Client: What is the target?

Consultant: Thioredoxin from Tritrichomonadida, a member of the family of small redox proteins that reduce disulfide bonds.

Client: Here is the target sequence: MSHPENVLVLPANTQPAAFKDLVQAEAGLVLVDFFATWCPPCQRLVAEIPNLAGEYPKVKFIKVNVEENEAVASQFNVSSIPHVSFLKAGDGQPQVLETIVGFNLAKIKQTLQSLS

And here is the starting design, a 93-residue minibinder: GESAEEEARRQNREWIVGMLARIEELLSELLEGEQRLALRLLARRAARNAKKLANPANFAYLMARDLLRLRRQVLRIRAGEATEEEVDADDDQ

Modelled complex:
Amino acid sequence: MSHPENVLVLPANTQPAAFKDLVQAEAGLVLVDFFATWCPPCQRLVAEIPNLAGEYPKVKFIKVNVEENEAVASQFNVSSIPHVSFLKAGDGQPQVLETIVGFNLAKIKQTLQSLS
Amino acid sequence: GESAEEEARRQNREWIVGMLARIEELLSELLEGEQRLALRLLARRAARNAKKLANPANFAYLMARDLLRLRRQVLRIRAGEATEEEVDADDDQ
């Protein structure tokens, strides 16, 4: 099974500066999903990402395993999962447009619709 | 359908179950003495962070994260890269 073109699984141990560059290179909205494999509500959200990516092909979806990318998770002050950040390239650094904590697919869809 | 409050309670139950399974998994390849050290230090960290951990949304993630970090330190002892006394003292800050 292939991933949709607009979905990226962030490699383990990606440095915060490299993550910043990834977001700054995107022309449109970036949705970042912070998750862990042992977190059932996280896995429910991860399972929805392919459908969301198909519906919003101009949005970049980045999946971040927090155990593999602790530095990036700390940069975004992740203290609960699932944690979803909506980002856009900004002046020198990414701009955080919205944050949704907990599994809330309806709010995620509403936010995608509003911001994309 | 389920109300927002019912969904929140279900998610909290799922978090607790997932956290306990992750804790068991993180401990599973440790020796008994290593497990006791890691859990003792985790309890000490939890006591220091009681206010943050009282928020249910934080609890499962932070407990699993801190245990993962402590497991790494315990494995340094096994590898001869640290002593129990050093890890204990470093964690007590």

Where does it sit?

Consultant: On a patch of target loops and helices. The loops supply Trp38, Val66, Glu67, Val78 through Ile81, and Phe103, and the helices supply Pro40, Pro41, Arg44 and Glu70. The binder faces them with its first and third helices. All structures and binding outcomes here are computed predictions rather than measurements. Each design is compared with the parent, meaning the best one so far.

Client: Is the L68K variant predicted to bind less well than the parent?

Consultant: Yes, less well. Binder Leu68, in the third helix, rests against target Glu67. Lysine might seem a natural partner for that acid, but the variant has no reliable pose. Leucine's compact, nonpolar surface probably serves better here than a flexible charged chain.

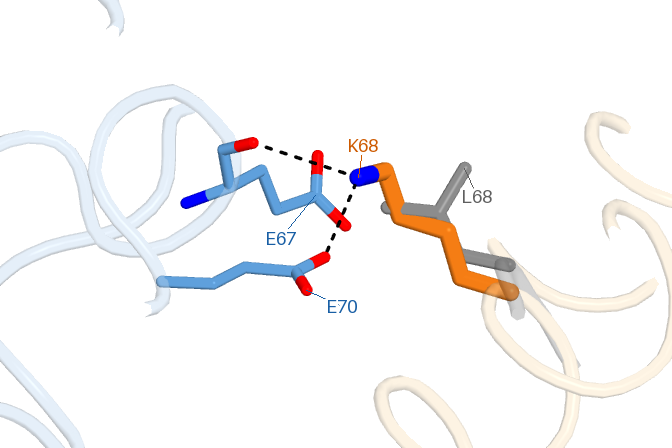
L68K near target Glu67 and Glu70, with the old side chain gray, the new one orange and the target's residues blue. In every panel, a dashed line is a polar contact in that particular model; a bond that most other predictions lack is treated as absent in the text.

Client: With A64E, would you expect a stronger or weaker binder?

Consultant: Much weaker, by prediction. Binder Ala64, a turn earlier in that helix, lies against target Trp38. With glutamate, the complex can't be placed with confidence. A spot that suits a methyl group likely has little room for a longer side chain, and burying a charge there would be costly.

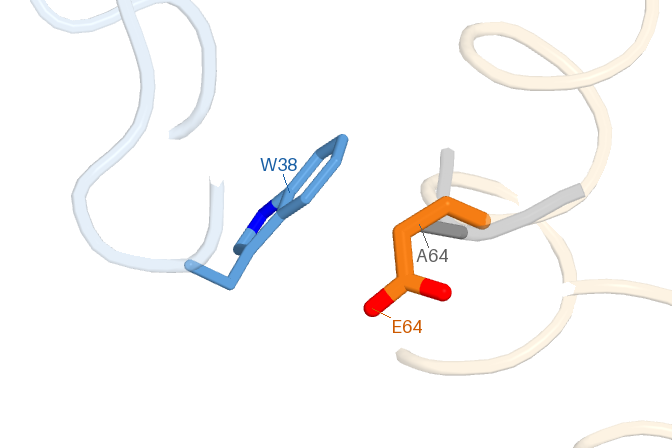
A64E beside target Trp38.

Client: Assume R22N is introduced. Is binding predicted to drop?

Consultant: Yes, predicted to drop sharply. Binder Arg22, in the first helix, both leans on target Trp38 and forms a salt bridge with target Glu67. Asparagine is short and neutral, so presumably it can do neither job, and no dependable pose emerges.

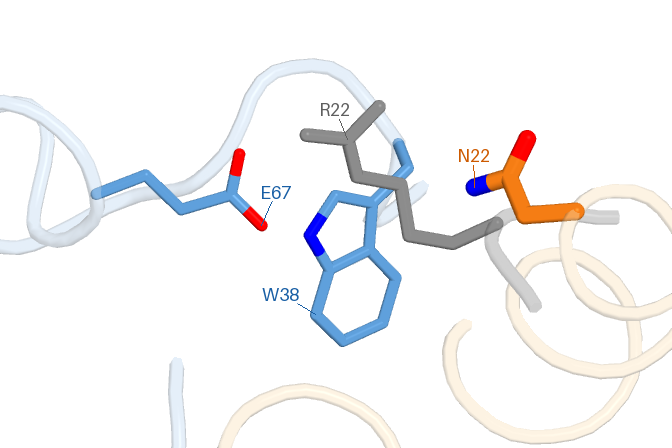
R22N laid onto the earlier design's pose, with target Trp38 and Glu67.

Client: Is E14D+R22A likely to strengthen binding?

Consultant: No, it probably weakens it. Binder Glu14, also in the first helix, makes a salt bridge with target Arg44. Aspartate keeps the charge with less reach, while alanine removes the arginine that serves target Trp38 and Glu67. The pose becomes uncertain, and the blame can't be divided between the swaps. The drop is milder than with R22N alone, which the contacts don't explain.

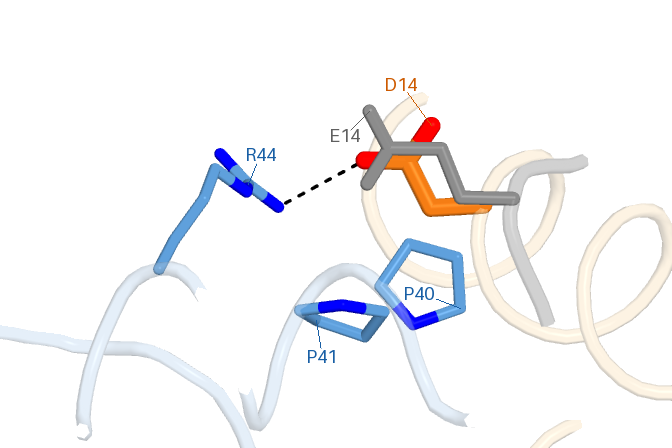
E14D near target Pro40, Pro41 and Arg44.

Client: Suppose someone swaps in M19I. Is that a predicted upgrade for binding?

Consultant: No, a downgrade. Binder Met19, in the first helix, only grazes target Trp38, yet isoleucine leaves the binder without a settled placement. Both are hydrophobic, so shape may be the issue: methionine is long and pliable, whereas isoleucine branches close to the backbone.

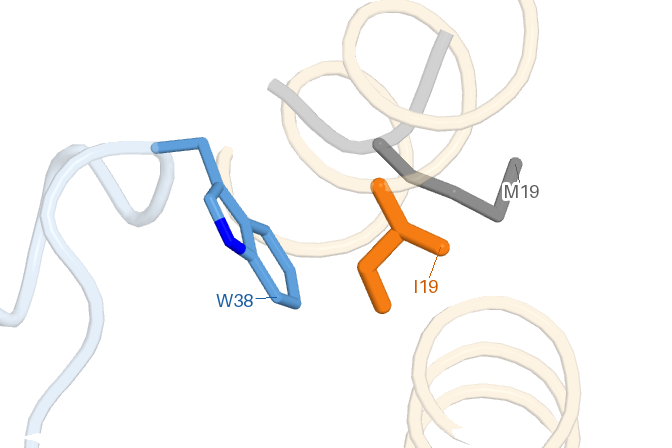
M19I beside target Trp38.

Client: Would the R69N variant be expected to lose grip on the target?

Consultant: Yes, its modelled grip loosens. Binder Arg69, in the third helix, pairs with target Glu70 in a salt bridge. Asparagine lacks both the charge and the length, which plausibly accounts for the loss, though the variant's pose is too doubtful to inspect.

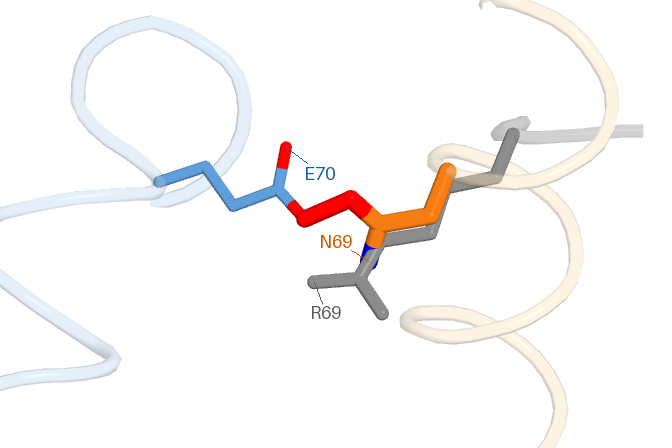
R69N near target Glu70.

Client: Does M19D bind less well than the parent in the predictions?

Consultant: Yes, far less well, and with no trustworthy pose. It replaces the binder methionine at the edge of target Trp38 with a short acid. Since isoleucine costs less, I infer that this position prefers nonpolar character as well as methionine's shape.

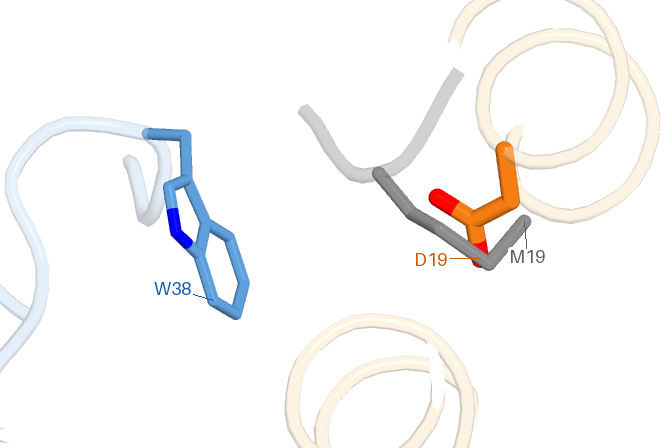
M19D beside target Trp38.

Client: Would you call W15A+R71Y a stronger or weaker predicted binder?

Consultant: Much stronger, and it becomes the parent. Binder Trp15, in the first helix, lies against target Pro41, whereas the new alanine just brushes target Trp38. Binder position 71, in the third helix, has no lasting target contact as arginine or tyrosine. Elsewhere, binder Gln11 now rests on Pro41, binder Asn58 gains a hydrogen bond to the backbone of target Ser79, and binder Arg72 loses its salt bridge with target Glu70. Removing a bulky ring may let the helices seat better, but tyrosine could also act on the binder's fold. Neither swap is tested alone, so the credit belongs to the pair.

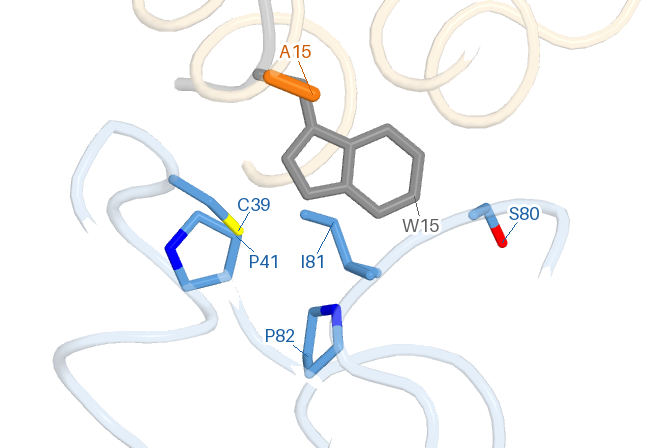
W15A near target Cys39, Pro41, Ser80, Ile81 and Pro82.

Client: Assume R72Q goes into this new parent. Is binding predicted to drop?

Consultant: Yes, steeply. In this parent, binder Arg72 in the third helix donates a hydrogen bond to the backbone of target Glu67. Glutamine can donate hydrogen bonds too, but the variant finds no convincing pose. Arginine's reach, and perhaps its positive charge near target Glu67 and Glu70, seem to matter even without the salt bridge.

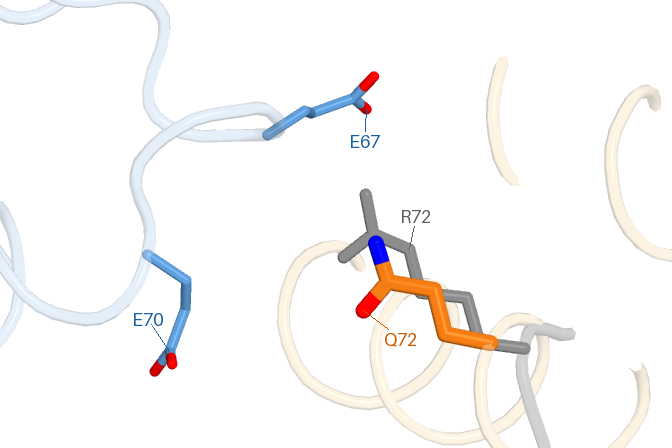
R72Q near target Glu67 and Glu70.

Client: Is E14K+A64Q likely to strengthen binding?

Consultant: No, it probably weakens it greatly. Binder Glu14 here lies along target Pro40 and Pro41 while pairing with Arg44, so lysine would bring like charges together. Glutamine at binder position 64 puts a longer polar chain where alanine meets target Trp38. Either could explain why the pose is unresolved, and their effects can't be separated.

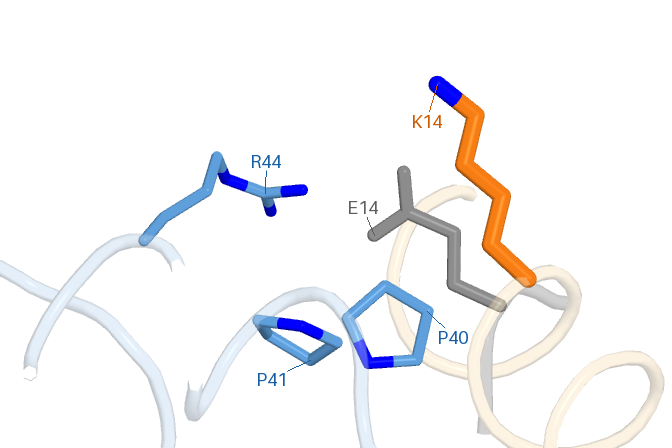
E14K laid onto the earlier design's pose, with target Pro40, Pro41 and Arg44.

Client: Suppose someone swaps in A57L. Would the predictions count that as an upgrade?

Consultant: No, a large downgrade. Binder Ala57, in the third helix, makes only glancing contact with target Ser80. With leucine there is no clear docking arrangement. My inference is crowding against that target loop: a light contact need not mean there is space to fill.

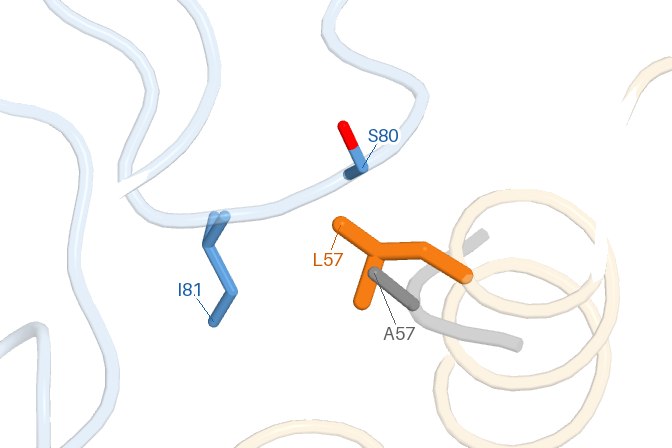
A57L near target Ser80 and Ile81.

Client: Would the R22I variant lose grip in the modelled complex?

Consultant: Yes, its predicted grip loosens a great deal. Isoleucine could in principle offer a nonpolar surface to target Trp38, but it can't replace binder Arg22's salt bridge with target Glu67, and its placement is unreliable. Hydrophobicity alone appears insufficient here.

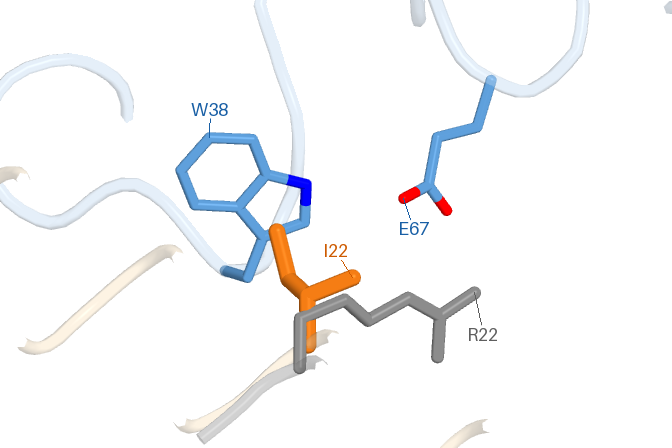
R22I laid onto the earlier design's pose, with target Trp38 and Glu67.

Client: Is R22Q+N58V expected to bind less well than the parent?

Consultant: Yes, much less well. Glutamine keeps some of binder Arg22's length but none of its charge for target Glu67. Valine's side chain can't make the hydrogen bond that binder Asn58, in the third helix, gives to the backbone of target Ser79. No firm pose results. The pair fits the other losses at position 22, but it doesn't tell us what N58V does alone.

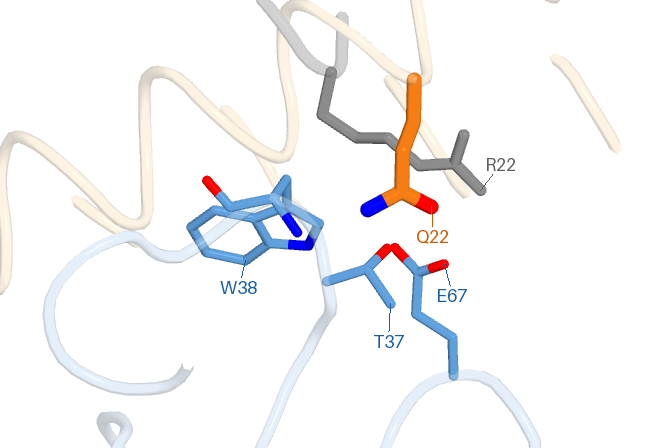
R22Q laid onto the earlier design's pose, with target Thr37, Trp38 and Glu67.

Client: With L62I, would you expect a stronger or weaker binder?

Consultant: Stronger, by prediction, so this design takes over as the parent. Binder Leu62, in the third helix, has no consistent target contact, and isoleucine only skims target Ser79. More happens around it. Binder Asn58 now nestles against Ser79 and hydrogen bonds to it in place of the earlier backbone bond, and binder Met19 settles onto target Trp38. Meanwhile, binder Glu7 loses a salt bridge with target Arg44, and binder Glu14 comes away from target Pro41. The altered branching may shift the helices into a better overall fit.

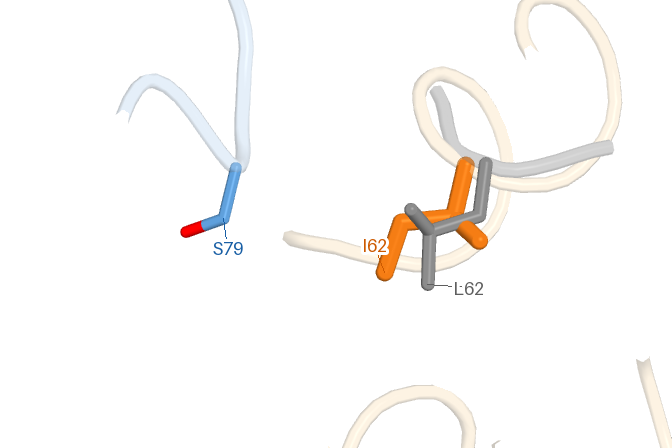
L62I near target Ser79.

Client: Assume R36E+L67F is introduced. Is binding predicted to drop?

Consultant: No, predicted to stay about level, and the parent is kept. Binder position 36 is in the second helix and binder position 67 in the third, and neither engages the target steadily before or after. That is probably why a charge reversal and a larger hydrophobic side chain are tolerated together.

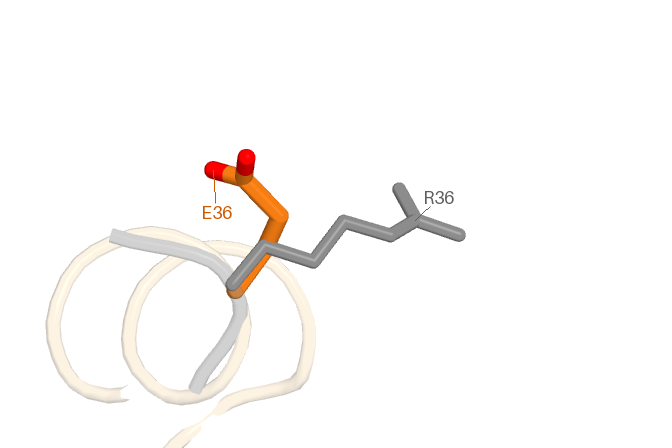
R36E, with no target residue close enough to be drawn.

Client: Is A60G+R72Q likely to strengthen binding?

Consultant: No, it probably weakens it severely. Binder Ala60, in the third helix, sits against target Trp38, and glycine gives up that contact. Glutamine at binder position 72 loses the hydrogen bond to the backbone of target Glu67. Binder Asn58 and Arg69 also stop resting on target Ser79 and Glu70, respectively. Glycine tends to destabilize helices, but R72Q alone is very damaging in the previous parent, so the cost of A60G remains unknown.

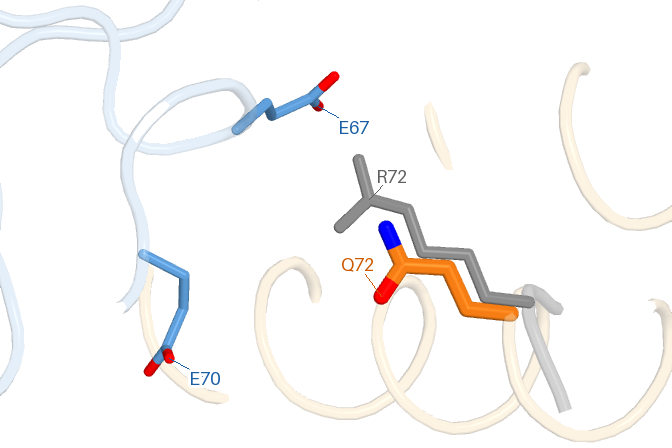
R72Q near target Glu67 and Glu70.

Client: Which design comes out best overall?

Consultant: The one carrying W15A+L62I+R71Y. It is predicted to bind far better than the start, with a confidently modelled interface.

Its sequence is: GESAEEEARRQNREAIVGMLARIEELLSELLEGEQRLALRLLARRAARNAKKLANPANFAYIMARDLLRLYRQVLRIRAGEATEEEVDADDDQ

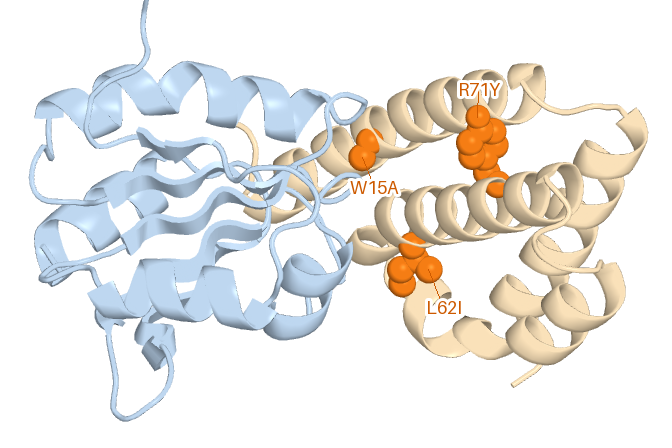
The whole final complex, with the target pale blue, the binder pale orange and the side chains that differ from the start as orange spheres.

Client: So what does this target want from a binder?

Consultant: The predictions favor surrounding target Trp38 with small alanines at binder positions 60 and 64, a flexible methionine at 19, and arginine at 22, which also pairs with target Glu67. Along the acidic stretch of target Glu67 and Glu70, they favor binder Leu68 for packing and the long, positive Arg69 and Arg72. Opposite target Arg44, they keep an acid, binder Glu14, though it is never changed alone.

At the target loop around Ser79, they favor a small binder Ala57, Ile62, and a hydrogen-bonding Asn58, the last changed only in a pair. Binder Tyr61 spreads over target Val66 and Val78 through Ile81, and binder Gln11 meets target Pro41 and Phe103, but no swap tests either. Binder Ala15 and Tyr71 are favored as a pair.

The predictions argue against adding bulk at binder positions 57 and 64, putting acids beside target Trp38, or trading the arginines at binder positions 22, 69 and 72 for shorter, neutral side chains.